Substitutions in a minibinder against the flagellar assembly factor FliW

The starting design is a 63-residue minibinder that lays two helices and a pair of strands against FliW from an unclassified Candidatus Arthromitus. Nothing here rests on binding measurements; all structures and outcomes are predictions.

Target sequence: MGEQMVLKNGSVVFEKGLPGFDGLKNFELVALEQVGFFNLSSSEQENISLLLIDPYIYFPNYEIEIDDSTTERLNIKDASDVLVLSVVTLNDDVEKITLNLRAPIIVNLTTGKCEQVILDREDYLVRQSLVVKRG

Starting design: MSEDLREVMEIIRENLRIRRTPDGRLKIFLDMSEEERKEYFRLLERIEEEIMELFEEFVRERR

Predicted structure:
């Protein structure tokens, strides 16, 4: 059961801040026991946390394009540096749980640098349902 | 934790790619053949109930 650690101590930095959380840059990213799930919590302010999932679990055709300035800020050199995460919006009705595919969080596993990027694809939704076939 | 979920995550890790475009952007994607994608979706169908149970647990923890 060893889990893939993002970093030795889980510390990550959003140099541009995390949209919606003005001024917060330092977070802890912790892999949960359920492989593919993560908790992202602020190191600076209590009670700020997000549940994240690897979106490729549900969306293997998901494609992300990021510009050169974002690539440079994150210092991405190789696919092994890259972890892609989507914010989960929970709901008491599991059929209404969604992933934010419009704005993934990109993590450089080597450096701990993170950025939430907004994609240009109109087909990627902020509130993408996971249970489409269940109606 | 199921072995199917670990297998799904292993497939993702093994097949994640980056490619630089001519205009300097970086593309991130899974590079799987059509046959690999079919196998992947079969695995996903098997783990669907497990994942829904995990989401129910996360919902309870937020109360």
């Amino acid at each position: 059961m060893g889990e893939q650690m993002v970093l030795k101590n889980g510390s990550v930095v959003f140099e541009k801040g995390l949209p919606g959380f003005d001024g917060l840059k330092n977070f802890e990213l912790v892999a949960l026991e359920q492989v593919g799930f993560f908790n992202l919590s602020s190191s600076e302010q209590e009670n700020i946390s997000l549940l994240l999932i690897d979106p490729y679990i549900y969306f293997p055709n998901y494609e992300i394009e990021i510009d050169d300035s974002t690539t440079e800020r994150l210092n991405i050199k190789d696919a092994s540096d890259v972890l892609v995460l989507s914010v989960v919006t929970l709901n008491d009705d599991v059929e209404k749980i969604t992933l934010n595919l419009r704005a993934p969080i990109i993590v450089n596993l080597t450096t701990g640098k993170c950025e939430q990027v907004i994609l240009d694809r109109e087909d990627y939704l902020v509130r993408q349902s996971l249970v489409v076939k269940r109606g | 934790m199921s072995e199917d979920l670990r297998e799904v995550m292993e497939i993702i890790r093994e097949n994640l790619r980056i490619r630089r475009t001519p205009d300097g952007r970086l593309k991130i994607f899974l590079d799987m053949s059509e046959e690999e994608r079919k196998e992947y979706f079969r695995l996903l169908e098997r783990i669907e109930e497990e994942i829904m149970e995990l989401f129910e647990e996360f919902v309870r923890e937020r109360r």

The binder's first helix lies over target V35, Y56 and I57. Its second strand pairs with the target strand at I64 and I66, and its long second helix runs from target P60 to a largely hydrophobic surface around F37, L90 and I97. Each step alters the working design, the best so far, and is compared with it. Position numbers in substitutions refer to the binder.

Step 1 combines M to Y at position 1, G to K at position 24, E to W at position 45 and F to L at position 58. The predicted interaction loses much of its strength. No reliable pose emerges, so the new contacts are unknown. Binder F58 had rested against target L32, Q34, F37, L51 and L90, a site leucine may underfill, but the other substitutions could also be responsible.

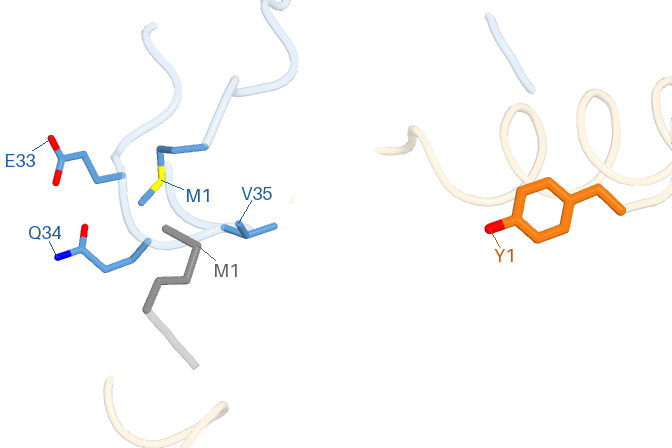
M to Y at position 1, overlaid on the earlier pose near target Q34, with the old side chain gray, the new one orange and target residues blue. Only one of the repeated predictions is pictured each time, with dashes for its possible hydrogen bonds; the text goes by what most predictions agree on, which may be fewer bonds.

Step 2 introduces R to W at position 6 and I to N at position 12, which are predicted to impair binding. The tryptophan keeps the arginine's contact with target V35 and adds G2. The asparagine only grazes target D54, Y56 and I57, where isoleucine packed, making this polar replacement the likelier cause.

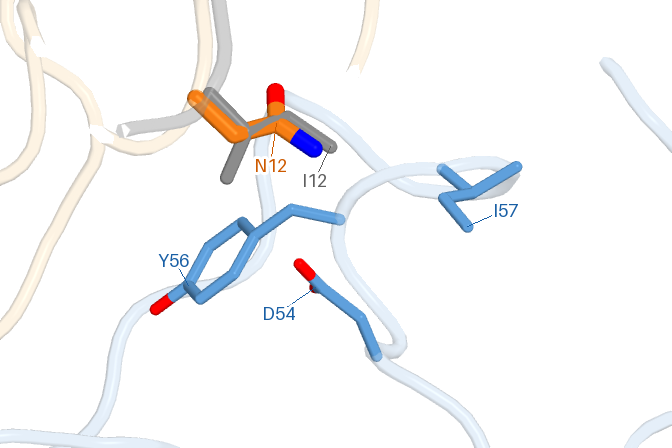
I to N at position 12, beside target D54, Y56 and I57.

In step 3, with R to K at position 25, modelled binding holds steady. The salt bridge to target E65 gives way to a glancing contact, suggesting that this ion pair contributes little. The starting design remains the working design.

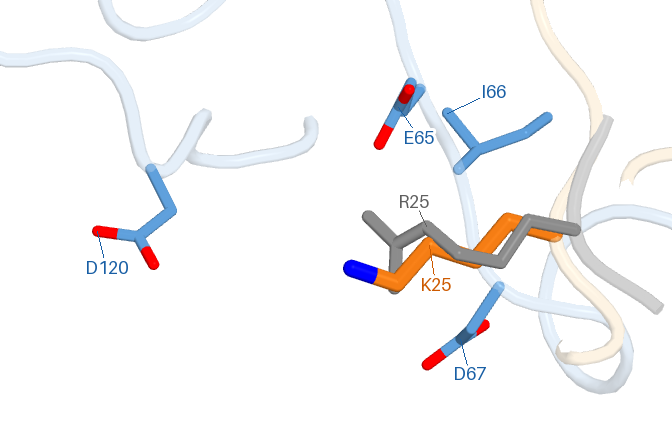
R to K at position 25, near target E65, I66 and D67.

Step 4 makes L to M at position 5, V to T at position 8, R to Q at position 13 and I to V at position 28. The set seems to diminish predicted affinity. Threonine loses the valine's contact with target I57. Binder V28 keeps the backbone pairing with target I64 but trades V82 for Y56 and V84, while binder L16 and L26 each lose a hydrophobic partner. Disturbed packing at either site could explain the decline.

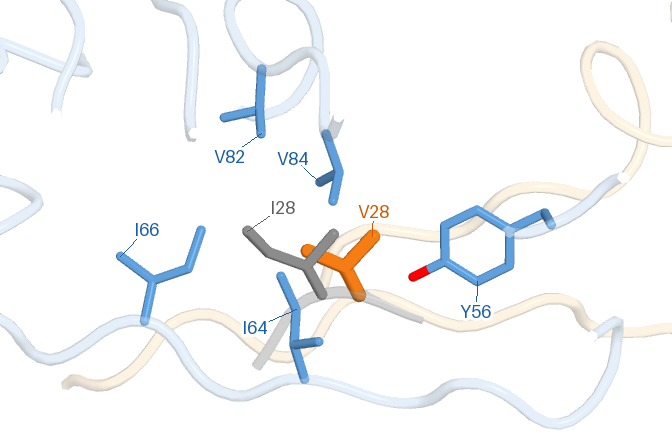
I to V at position 28, among target Y56, I64, V82 and V84.

In step 5, with I to L at position 18 and M to F at position 52, predicted affinity is maintained. Leucine adds target V82 to its contacts with D78 and A79, binder L26 loses target I76, and phenylalanine meets target V94 as methionine did. Neither substitution is kept.

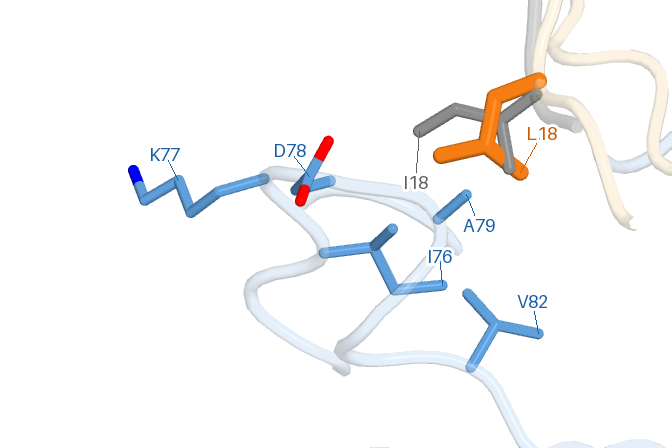
I to L at position 18, beside target D78, A79 and V82.

Step 6 changes F to H at position 55, and the modelled interaction loses strength. Phenylalanine sat among target F37, V88, I97 and L130; histidine retains only I97 and picks up V94. Its smaller, more polar ring probably suits this hydrophobic pocket poorly.

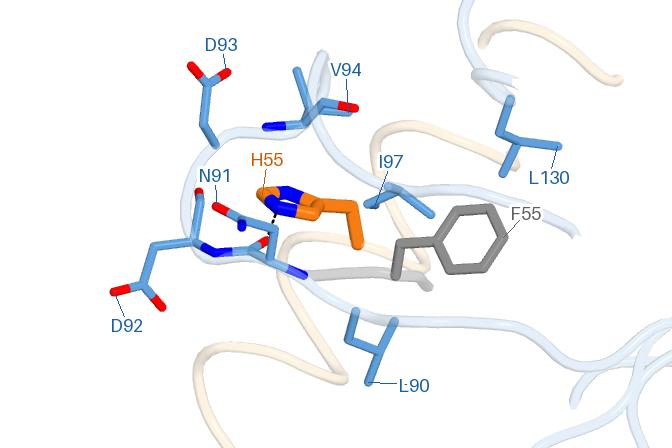
F to H at position 55, near target V94, I97 and L130.

Step 7 introduces R to I at position 6, with no appreciable effect on predicted binding. Arginine lay against target V35, which isoleucine merely brushes, so that contact appears dispensable.

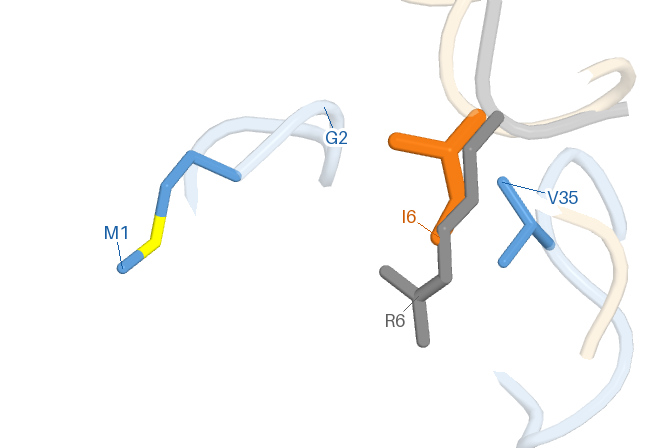
R to I at position 6, near target M1 and V35.

In step 8, with R to E at position 6, computed binding holds steady. Glutamate, too, scarcely reaches target V35. Tolerance of both a hydrophobic residue and a reversed charge suggests a peripheral position, and further implicates the asparagine in step 2.

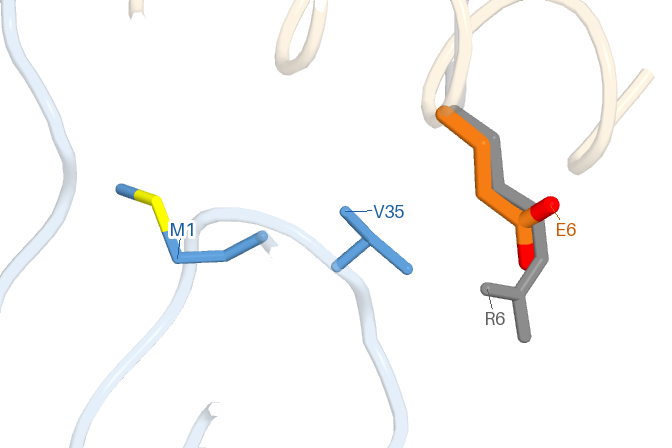
R to E at position 6, near target M1 and V35.

Step 9 pairs E to R at position 48 with V to R at position 59, which seems to leave predicted affinity intact. Binder R48 forfeits the salt bridge to target K133, while binder R59 gives up target L90 and forms a salt bridge with D92. The changes may offset each other, or both may matter little. Neither is retained.

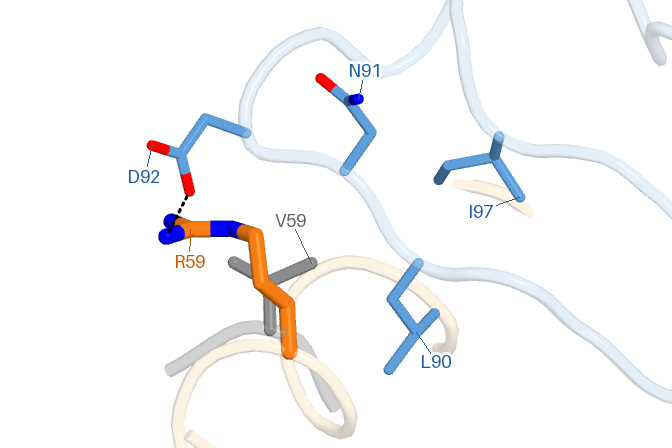
V to R at position 59, beside target L90, N91 and D92.

Step 10 combines M to S at position 1, I to W at position 12, I to L at position 18 and G to Y at position 24. Predicted affinity falls sharply, and the binder cannot be placed with confidence. Tryptophan may be too bulky for the isoleucine's site against target Y56 and I57. However, this step and step 1 both alter binder M1 and replace G24, whose backbone flexibility may matter, so the cause stays open.

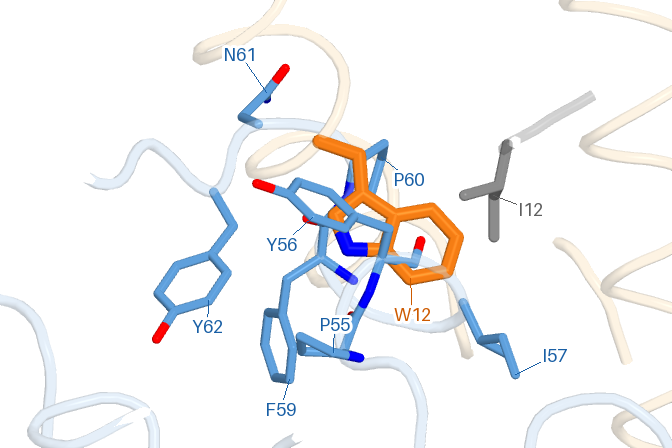
I to W at position 12, overlaid on the earlier pose near target Y56 and I57.

Step 11 changes L to I at position 30, and the modelled interaction keeps its strength. Isoleucine stays on target Y56 but leaves P60, apparently at little cost. The working design is unchanged.

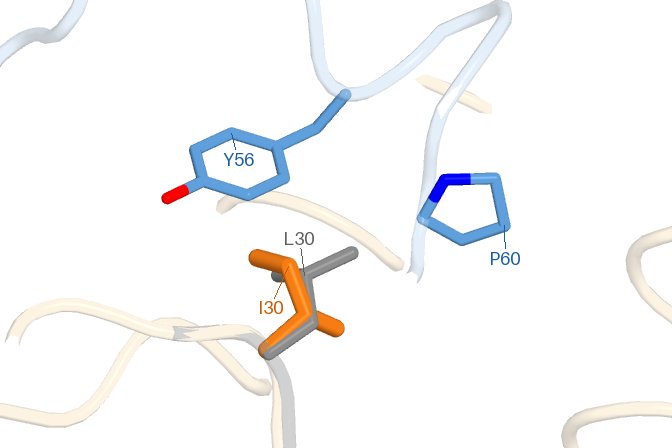
L to I at position 30, beside target Y56 and P60.

Step 12 introduces M to S at position 9, I to N at position 12, L to T at position 54 and R to F at position 62, which are expected to impair binding. Methionine spanned target V35, G36, D54 and I57, whereas serine only skims V35, and asparagine holds Y56 alone. The other two positions keep their partners, pointing to lost nonpolar bulk on the first helix.

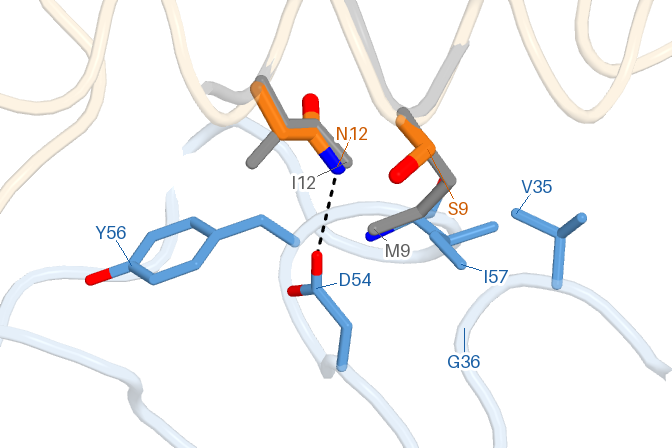
M to S at position 9 and I to N at position 12, over target V35, D54, Y56 and I57.

In step 13, with R to E at position 17, L to Q at position 26, I to E at position 28 and F to L at position 29, predicted binding weakens greatly. No dependable pose is found. Binder L26 and I28 had paired with target I66 and I64 while their side chains covered these residues, I76 and V82. Burying an amide and a carboxylate there would probably be costly, although neither is tested alone.

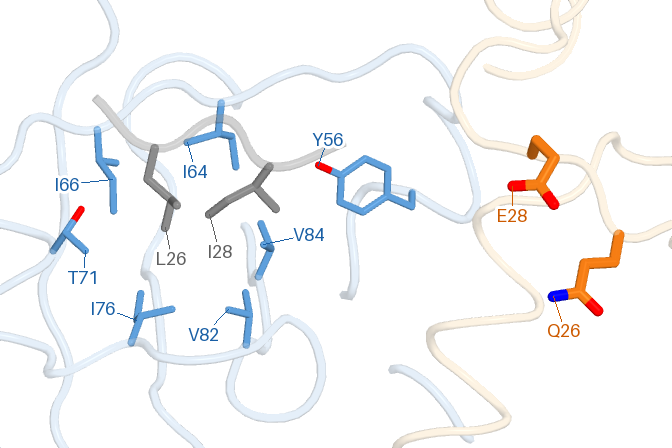
L to Q at position 26 and I to E at position 28, overlaid on the earlier pose near target I64, I66 and V82.

Step 14 makes E to D at position 48 and I to A at position 51, which seems to diminish computed affinity. Aspartate loses the salt bridge to target K133, and alanine hardly reaches target Y58, where isoleucine packed. Since step 9 lost the same bridge without a net penalty, the smaller residue at position 51 is the stronger suspect.

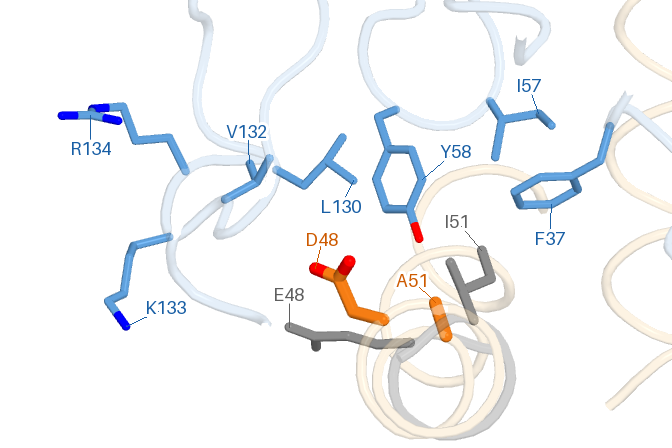
E to D at position 48 and I to A at position 51, near target Y58 and K133.

Step 15 combines S to E at position 2, I to L at position 18, L to I at position 54 and R to L at position 63. Predicted affinity increases. Binder L63 settles against target N91 and D92, where arginine had no stable contact, and binder L18 again reaches target V82. Position 54 keeps target Q34 and F37, and position 2 stays clear of the target. The added packing may help, but no single substitution can be credited. All four enter the working design.

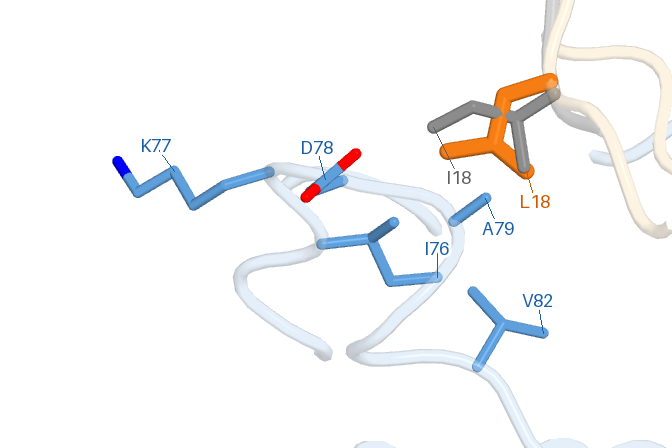
I to L at position 18, beside target D78, A79 and V82.

Step 16 changes I to L at position 51, and the modelled interaction gains strength. Isoleucine met only target Y58, while leucine also reaches F37 and I57. Branching farther from the backbone probably lets it fill this hydrophobic space, consistent with the suspected cost of alanine in step 14. The substitution is carried forward.

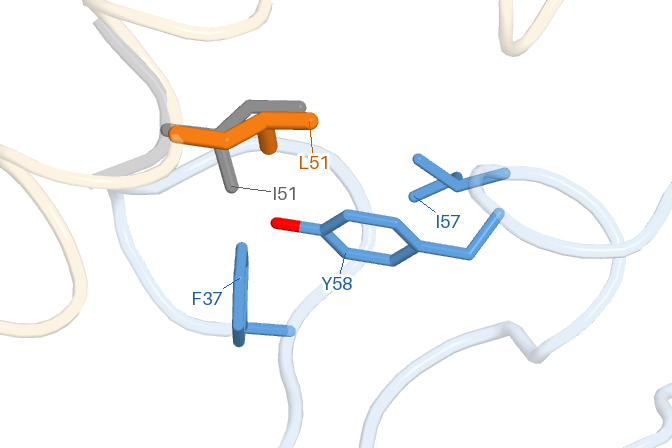
I to L at position 51, among target F37, I57 and Y58.

Step 17 introduces V to L at position 8 and L to F at position 44, which are predicted to improve binding. Binder L8 stays on target I57, while position 44 shifts from target I57 to Y58. Binder R13 gains a hydrogen bond to the backbone of target V82, and binder I12 loses target D54. The larger side chains may cover the target's I57 and Y58 more fully, though their contributions are not separated. Both are kept.

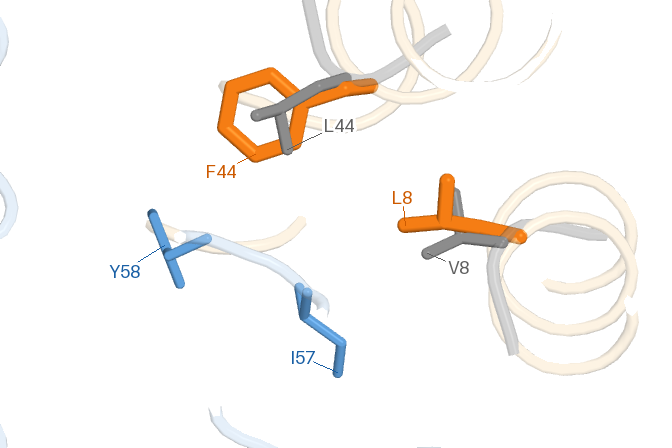
V to L at position 8 and L to F at position 44, beside target I57 and Y58.

The best design overall carries the substitutions of steps 15, 16 and 17. It is predicted to bind far better than the starting design, with a confidently modelled interface.

Final design: MEEDLRELMEIIRENLRLRRTPDGRLKIFLDMSEEERKEYFRLFERIEEELMEIFEEFVRERL

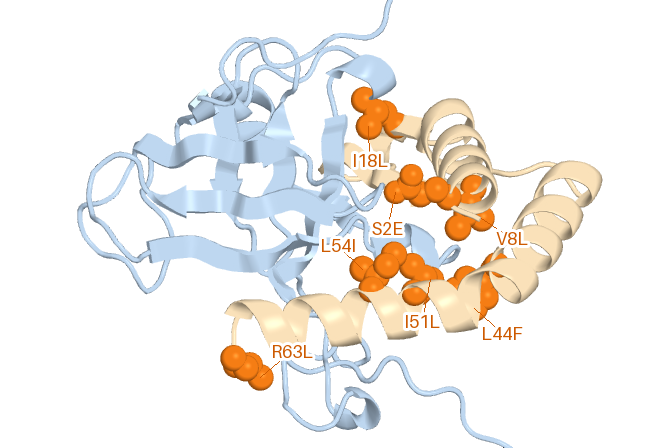
The final complex, with the target pale blue, the binder pale orange and side chains that differ from the start as orange spheres.

Against FliW, the predictions favor well-fitted hydrophobic side chains. The clearest preferences, from single substitutions, are phenylalanine over histidine at binder position 55, in the pocket of target F37, V88, I97 and L130, and leucine over isoleucine at position 51, against target F37, I57 and Y58. Combined substitutions support binder L8, M9, I12 and F44 around target Y56 to Y58, and nonpolar L26 and I28 on the strand that pairs with target I64 and I66. Binder F58 also appears worth keeping for its broad contact around target F37 and L90. Position 6 tolerates varied chemistry, and the salt bridges from positions 25 and 48 seem to matter little. The predictions argue against smaller or polar residues at the hydrophobic positions, and suggest caution with bulky replacements for binder I12 and G24.